# Nanobody variants against an FMN-dependent dehydrogenase

The target is an FMN-dependent dehydrogenase from Microbacteriaceae, or possibly one domain of it.

Target sequence: MPSYRITLSPGALRQGASPERVIPTMTDAAAELVTVEASDVQLVRGTPRIVVRFTADDDELAEQVAAHAASVAATVVEVGGWFVTRRDRGRWKRIA

Starting nanobody, numbered sequentially along the chain: EVQLVESGGGLVQPGGSLTLSCAASGFTFSGRDSAWYRQAPGKKRELVAGIIVWGQTDYMDSVKGRFTISRDNAKNSVYLQMNSLRAEDTAVYYCATSSDLGRGFDERKMELWGQGTLVTVSS

This is the structural model for those sequences.
Amino acid sequence: MPSYRITLSPGALRQGASPERVIPTMTDAAAELVTVEASDVQLVRGTPRIVVRFTADDDELAEQVAAHAASVAATVVEVGGWFVTRRDRGRWKRIA
Amino acid sequence: EVQLVESGGGLVQPGGSLTLSCAASGFTFSGRDSAWYRQAPGKKRELVAGIIVWGQTDYMDSVKGRFTISRDNAKNSVYLQMNSLRAEDTAVYYCATSSDLGRGFDERKMELWGQGTLVTVSS
Repeated sequence: MPSYRITLSPGALRQGASPERVIPTMTDAAAELVTVEASDVQLVRGTPRIVVRFTADDDELAEQVAAHAASVAATVVEVGGWFVTRRDRGRWKRIA
Repeated sequence: EVQLVESGGGLVQPGGSLTLSCAASGFTFSGRDSAWYRQAPGKKRELVAGIIVWGQTDYMDSVKGRFTISRDNAKNSVYLQMNSLRAEDTAVYYCATSSDLGRGFDERKMELWGQGTLVTVSS
């Protein structure tokens, strides 16, 4: 099964939300549908991005998982955007 | 009242160390990105170091390996440990914070600023 990543740009925390809950909320949502391999926060030119890596059978499922995880993450943090990449021969290629 | 208060500045010899503190009152640092800026006489204010809510840090190139930013949520404070100080580190140091987690340490998005604490590095 191919490996995918969702990369999500956070905004402000929703009222009552805790920063410690953001990544688990996103990964738990993805884990309802697929196996989550890892999660991390990366600084890209000083700007934080939340990254979740998972396996899925194909690009269509991966896009659905990412949309679901982003939708659930939006209940705890504003979401500025997200995109999906696939692992191809040692490189990450954007699919959505 | 909502405010940030810097402390720990002073006069130090080249090669010396200082710890700057930034204490918040009226709000908490949890849930926020925080950063230290500095402004030397006659120069524009510049980012020194930042820490995002999840703990990752970023530094300007000239301070990497010498300065360390940290946050202690239990003490509601952000710190800047400054080691191996040089004359060019002389500046007023400011702490600032923002609830916008996605914009990094853009000075224009900082919502709250401290009054500044002076650091002088002189022989």

All structures and outcomes here are computed predictions, plausible but untested by experiment.

## Q56L

The starting nanobody is the first template. How does it fare with Q56L, which replaces a polar side chain in CDR2 with a hydrophobic one?

Result: The design scores far above the template. With Q56, the nanobody has no reliable predicted position on the target. With L56 it settles into place, and the leucine rests against target strand residues V41, Q42 and L43. A nonpolar side chain probably suits the valine and leucine there better than an amide, which is costly to bury without hydrogen-bond partners. Q56L is carried forward into the template.

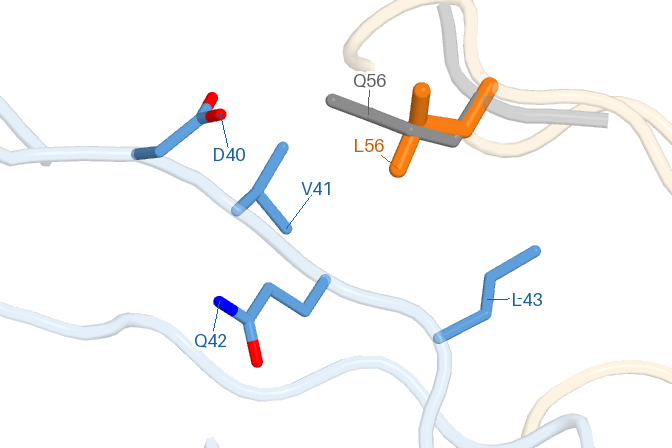
Q56L beside target D40, V41, Q42 and L43, with the old side chain in gray, the new one in orange and the target's residues in blue. In every panel, a dashed line is a polar contact in that particular model; some don't hold up in repeat predictions, and the text doesn't count them.

## G31D

What happens when G31D puts a negative charge into CDR1?

Result: This design scores about level with the template. Binder G31 only grazes target L13 and P19, and D31 keeps just the faint contact with L13. The position seems to lie at the rim of the interface, where a charge can stay in water. The template keeps G31.

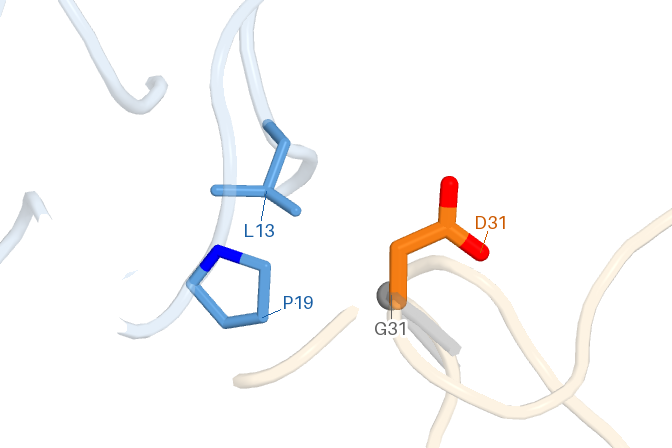
G31D, shown with target L13 and P19.

## W54Y

W54Y exchanges one aromatic residue for another in CDR2. How do the two compare?

Result: Tyrosine scores far below tryptophan. Binder W54 lies against target P10, P19, V22, V41 and I50 and forms a hydrogen bond with the backbone of P19. With Y54, the nanobody can no longer be placed with confidence. The smaller ring probably cannot both cover this hydrophobic patch and put a donor where the indole NH sits. W54 stays.

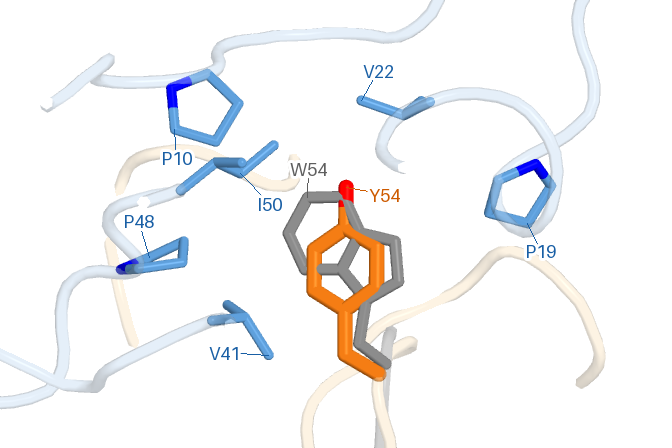
W54Y among target P10, P19, V22, V41, P48 and I50.

## G102L

What is the effect of G102L, which gives a CDR3 glycine a large nonpolar side chain?

Result: The design scores far below the template. Binder G102 makes a backbone-to-backbone hydrogen bond with target P10, whereas the leucine variant has no dependable docking arrangement. Such a bond brings the two chains close together, and leucine may be too long for the space beside it. The change is dropped.

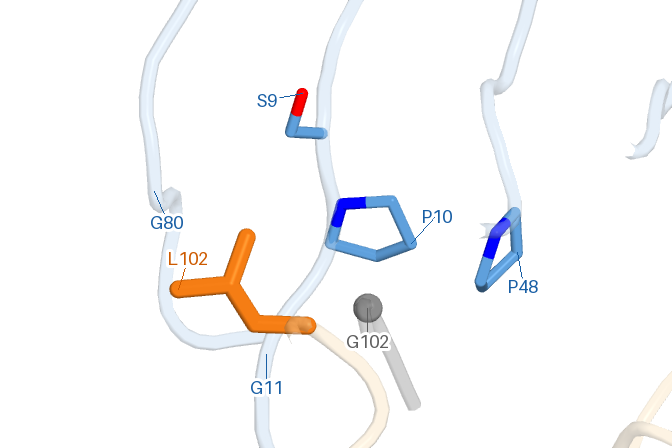
G102L near target S9, P10, G11, P48 and G80.

## F105Y

F105Y adds a hydroxyl to an aromatic ring in CDR3. Where does this design stand?

Result: It scores far below the template. Binder F105 has only a glancing contact with target G46, yet with Y105 the predicted complex becomes uncertain. That contact does not explain so large a loss. One possibility is that the ring supports CDR3 from a spot with no room for a hydroxyl. F105 is retained.

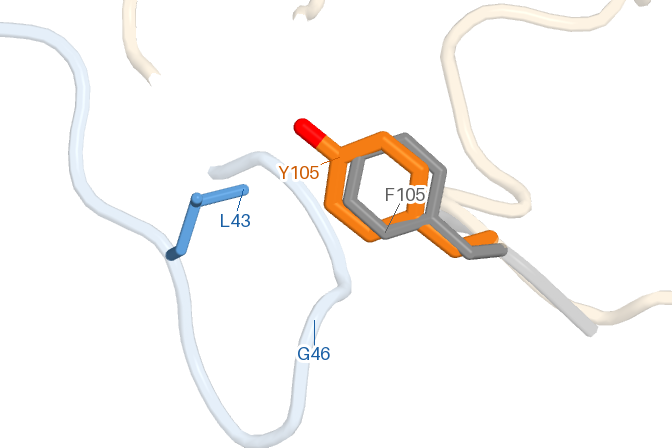
F105Y, shown with target L43 and G46.

## D33N

How does the nanobody respond to D33N, which swaps an acid in CDR1 for an amide of similar size?

Result: Asparagine scores above aspartate. Both just brush target P48, so no new contact accounts for the gain. A neutral residue may be easier than a charged one to hold partly out of water beside a nonpolar proline. D33N joins Q56L in the template.

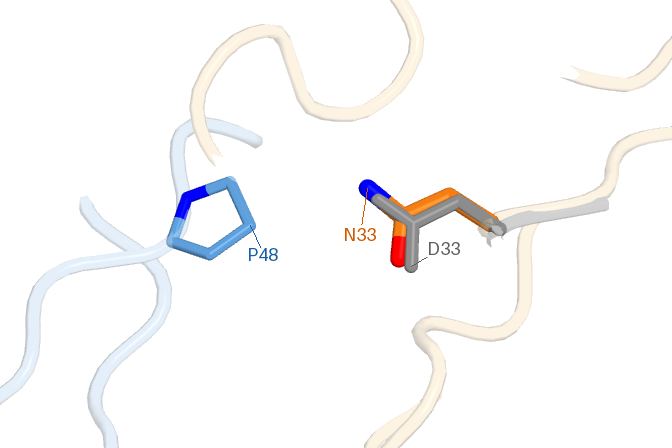
D33N next to target P48.

## V53P

V53P introduces a proline into CDR2. What follows?

Result: The design scores above the template. Binder P53 sits against target P19, just as V53 does. Elsewhere, binder W54 loses its packing with target P10, and binder L101 loses both its backbone hydrogen bond to target G11 and its packing with target L13. The contacts therefore do not explain the gain. Proline restricts the backbone and may hold CDR2 in a suitable shape. The template now includes V53P.

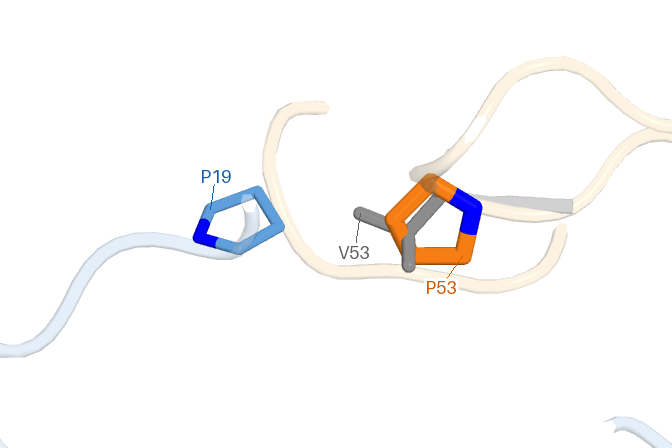
V53P next to target P19.

## S99R

What does S99R do by placing a long, positively charged side chain in CDR3?

Result: The two designs score about the same. Binder R99, like S99, only skims target G11 and A12. The arginine gains no partner on the target and probably extends into solvent. The template keeps S99.

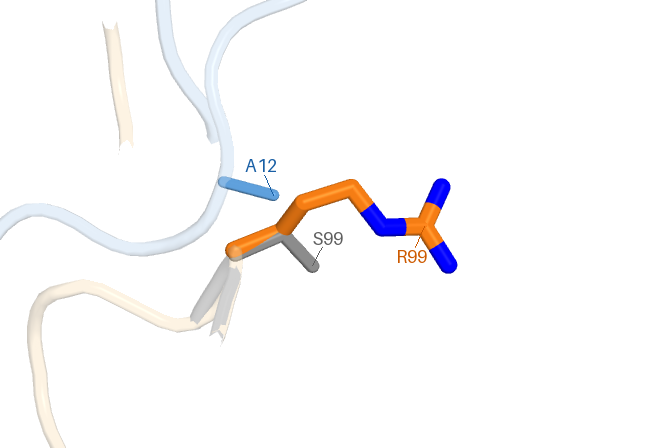
S99R, shown with target A12.

## W54V

W54V trades the CDR2 tryptophan for a small, branched hydrophobic residue. How does it score?

Result: Valine scores far below the template. In this template, binder W54 contacts target P19, V22, V41 and I50 and hydrogen bonds to the P19 backbone. The V54 design finds no convincing position on the target. Valine has neither the reach of the indole nor a side-chain donor. Together with W54Y, this suggests that the site needs tryptophan's particular size and shape. W54 remains.

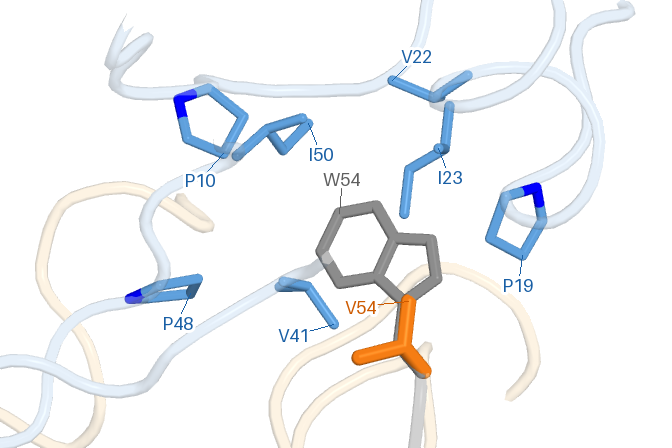
W54V laid onto the earlier design's pose, with target P10, P19, V22, I23, V41, P48 and I50.

## S98V

What comes of S98V, which replaces a small polar residue near the start of CDR3 with a branched nonpolar one?

Result: This design scores above the template. Neither S98 nor V98 is in lasting contact with the target, but two interactions return elsewhere. Binder W54 again meets target P10, and binder L101 regains its backbone hydrogen bond with target G11. The effect appears indirect: valine favors an extended backbone and may steady the base of CDR3. S98V is carried forward.

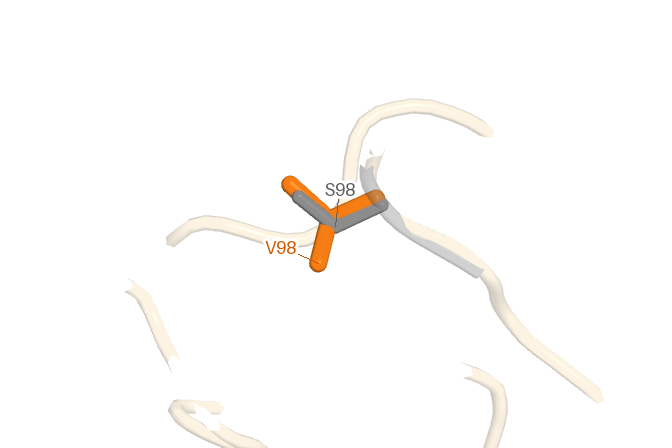
S98V, with no target residue close enough to be drawn.

## G102V

G102V puts a short, branched side chain on a CDR3 glycine. How does it compare with the template?

Result: It scores roughly level. Binder V102 keeps the backbone hydrogen bond with target P10 and adds packing against target S9, while binder L101 loses its hydrogen bond to target G11. The gain and loss may cancel. Glycine is thus not essential here, and valine may fit where the longer leucine does not, although the two changes are made on different templates. G102 stays.

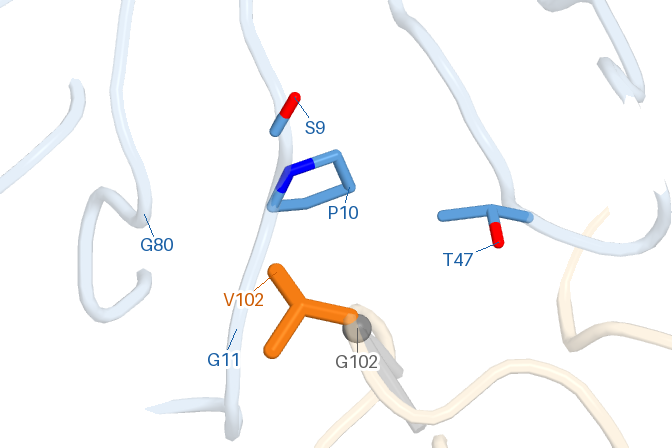
G102V near target S9, P10, G11, T47 and G80.

## I52N

What happens when I52N turns a hydrophobic CDR2 residue into a polar one?

Result: The design scores far below the template. Binder I52 nestles against target L43 and P48, which N52 hardly reaches. Binder W54 also loses its packing with target P19, and binder L101 shifts its packing from target P10 to P48. An amide is probably a poor match for this nonpolar surface, and losing the isoleucine seems to unsettle both loops. I52 is kept.

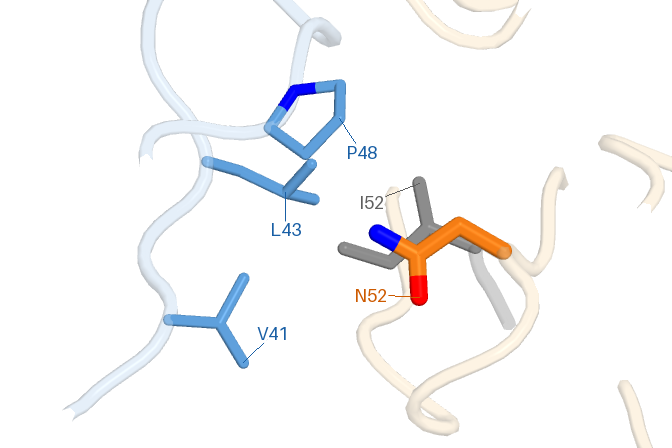
I52N beside target V41, L43 and P48.

## S99G

S99G removes a side chain from CDR3 and frees its backbone. What is the outcome?

Result: Glycine scores on a par with serine. Either residue makes only marginal contact with target G11 and A12, which suggests that the serine hydroxyl contributes little. The template is unchanged.

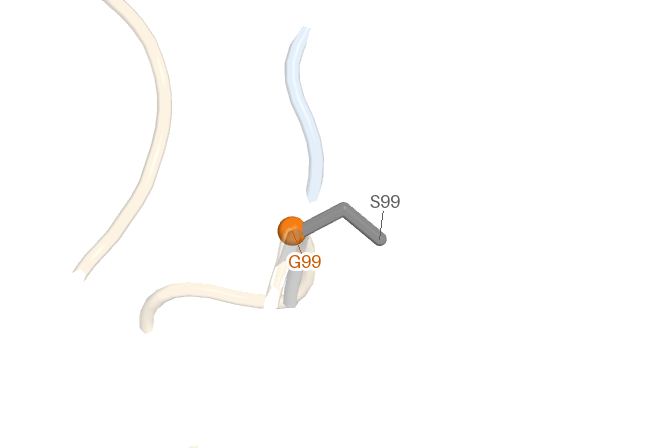
S99G, with no target residue near enough to appear.

## V98I

How does V98I, which lengthens a branched CDR3 side chain by one carbon, affect the design?

Result: It scores about even with the template. Binder I98, like V98, makes no persistent contact with the target. Both are nonpolar and branched at the beta carbon, so they may give the loop similar support that serine does not. V98 stays.

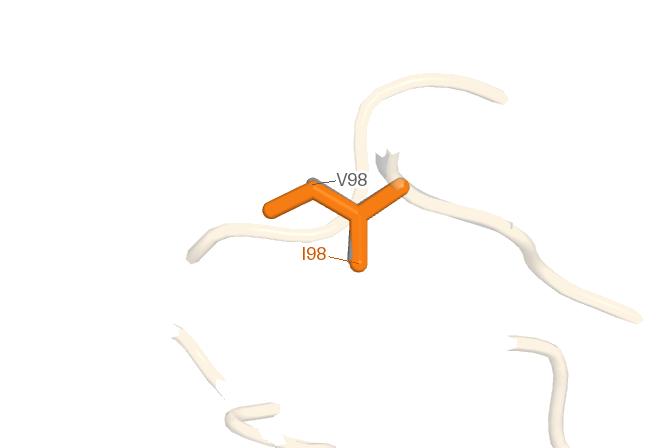
V98I in close-up, with no target residue within drawing range.

## G31V

What does G31V bring by adding a hydrophobic side chain to CDR1?

Result: The design scores much like the template. Where binder G31 lightly touches target L13 and P19, V31 makes fuller contact with L13, to no clear benefit. Since aspartate is also neutral here, this rim position seems to matter little. The template retains G31.

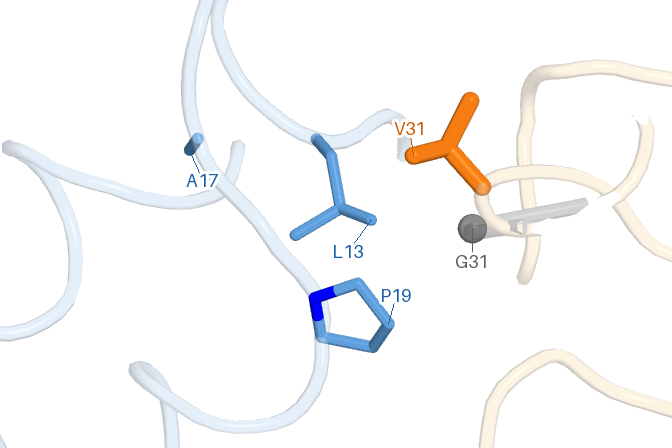
G31V near target L13, A17 and P19.

## S99A

S99A leaves a methyl group in place of a CDR3 serine side chain. Where does this design fall?

Result: Alanine scores about level with the template, and the faint contacts with target G11 and A12 persist. Arginine, glycine and alanine all perform like serine at binder position 99, so the interface appears to ask little of this side chain. S99 remains.

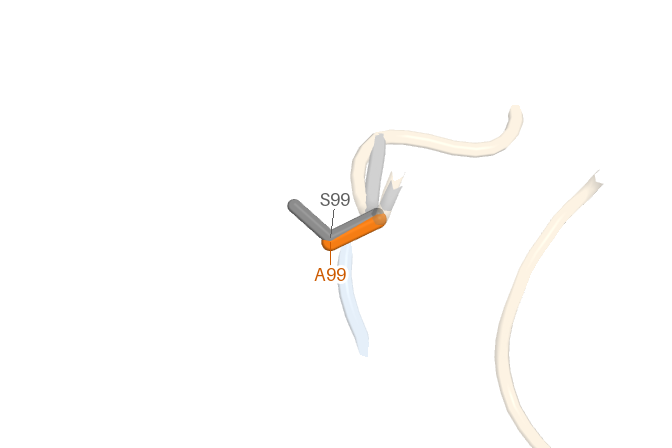
S99A, with no target residue close enough to be shown.

## N33H

What is the effect of N33H, which replaces a CDR1 amide with a larger ring?

Result: Histidine scores far below the template. Binder H33 presses against target P48, which N33 only brushes, and binder L101 also comes to rest on P48. Meanwhile, binder I52 loses its packing with that proline, and L101 loses its backbone hydrogen bond to target G11. The ring probably crowds the site and displaces more useful interactions. With D33N, this points to a preference for a side chain that is both compact and neutral. N33 is kept.

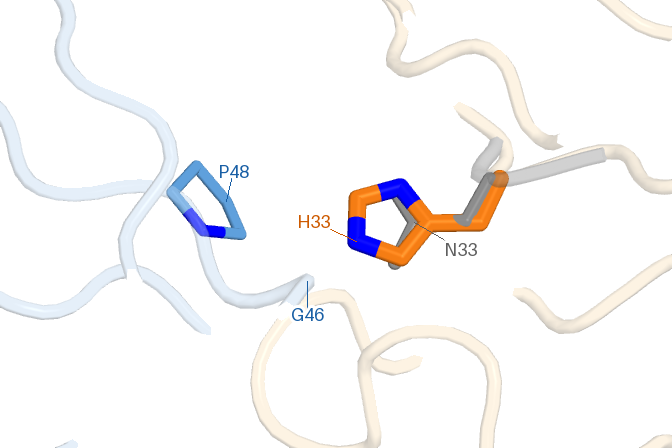
N33H beside target G46 and P48.

## The design with D33N, V53P, Q56L and S98V

The best design overall carries these four changes. It scores far above the starting nanobody, and its interface is predicted with confidence.

Final sequence: EVQLVESGGGLVQPGGSLTLSCAASGFTFSGRNSAWYRQAPGKKRELVAGIIPWGLTDYMDSVKGRFTISRDNAKNSVYLQMNSLRAEDTAVYYCATVSDLGRGFDERKMELWGQGTLVTVSS

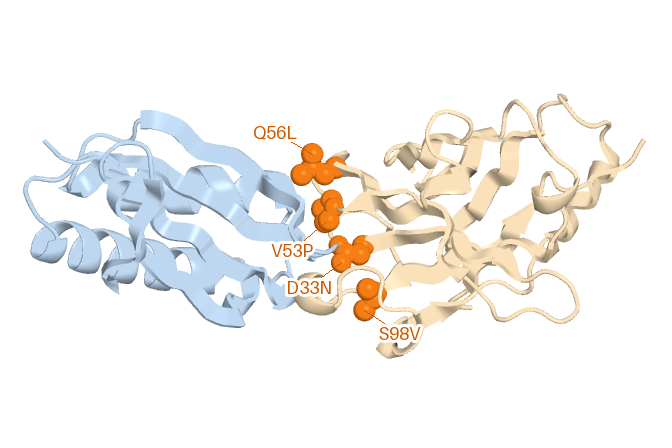
The whole final complex, with the target in pale blue, the binder in pale orange and the side chains that differ from the start as orange spheres.

## What this target wants from a binder

The predictions favor a hydrophobic CDR2. Binder W54 is central, spanning target P10, P19, V22, V41 and I50 and hydrogen bonding to the P19 backbone. Around it, binder L56 covers target V41, Q42 and L43, binder I52 meets target L43 and P48, and binder P53 rests on target P19.

In CDR3, the modelled interface relies on backbone pairing. Binder L101 lies against target P10 and G11 and hydrogen bonds to G11, while binder G102 bonds to target P10. The favored supporting residues in the binder are a compact, neutral asparagine at 33 and valine or isoleucine at 98. Positions 31 and 99 tolerate every change tried without gaining from any.

The predictions argue against polar amides at binder positions 52 and 56, smaller substitutes for W54, aspartate or histidine at 33, leucine at 102 and tyrosine at 105. They also give no reward for extra packing alone: the contacts added at 31, 33 and 102 bring no gain, and at the last two they come at the expense of existing interactions.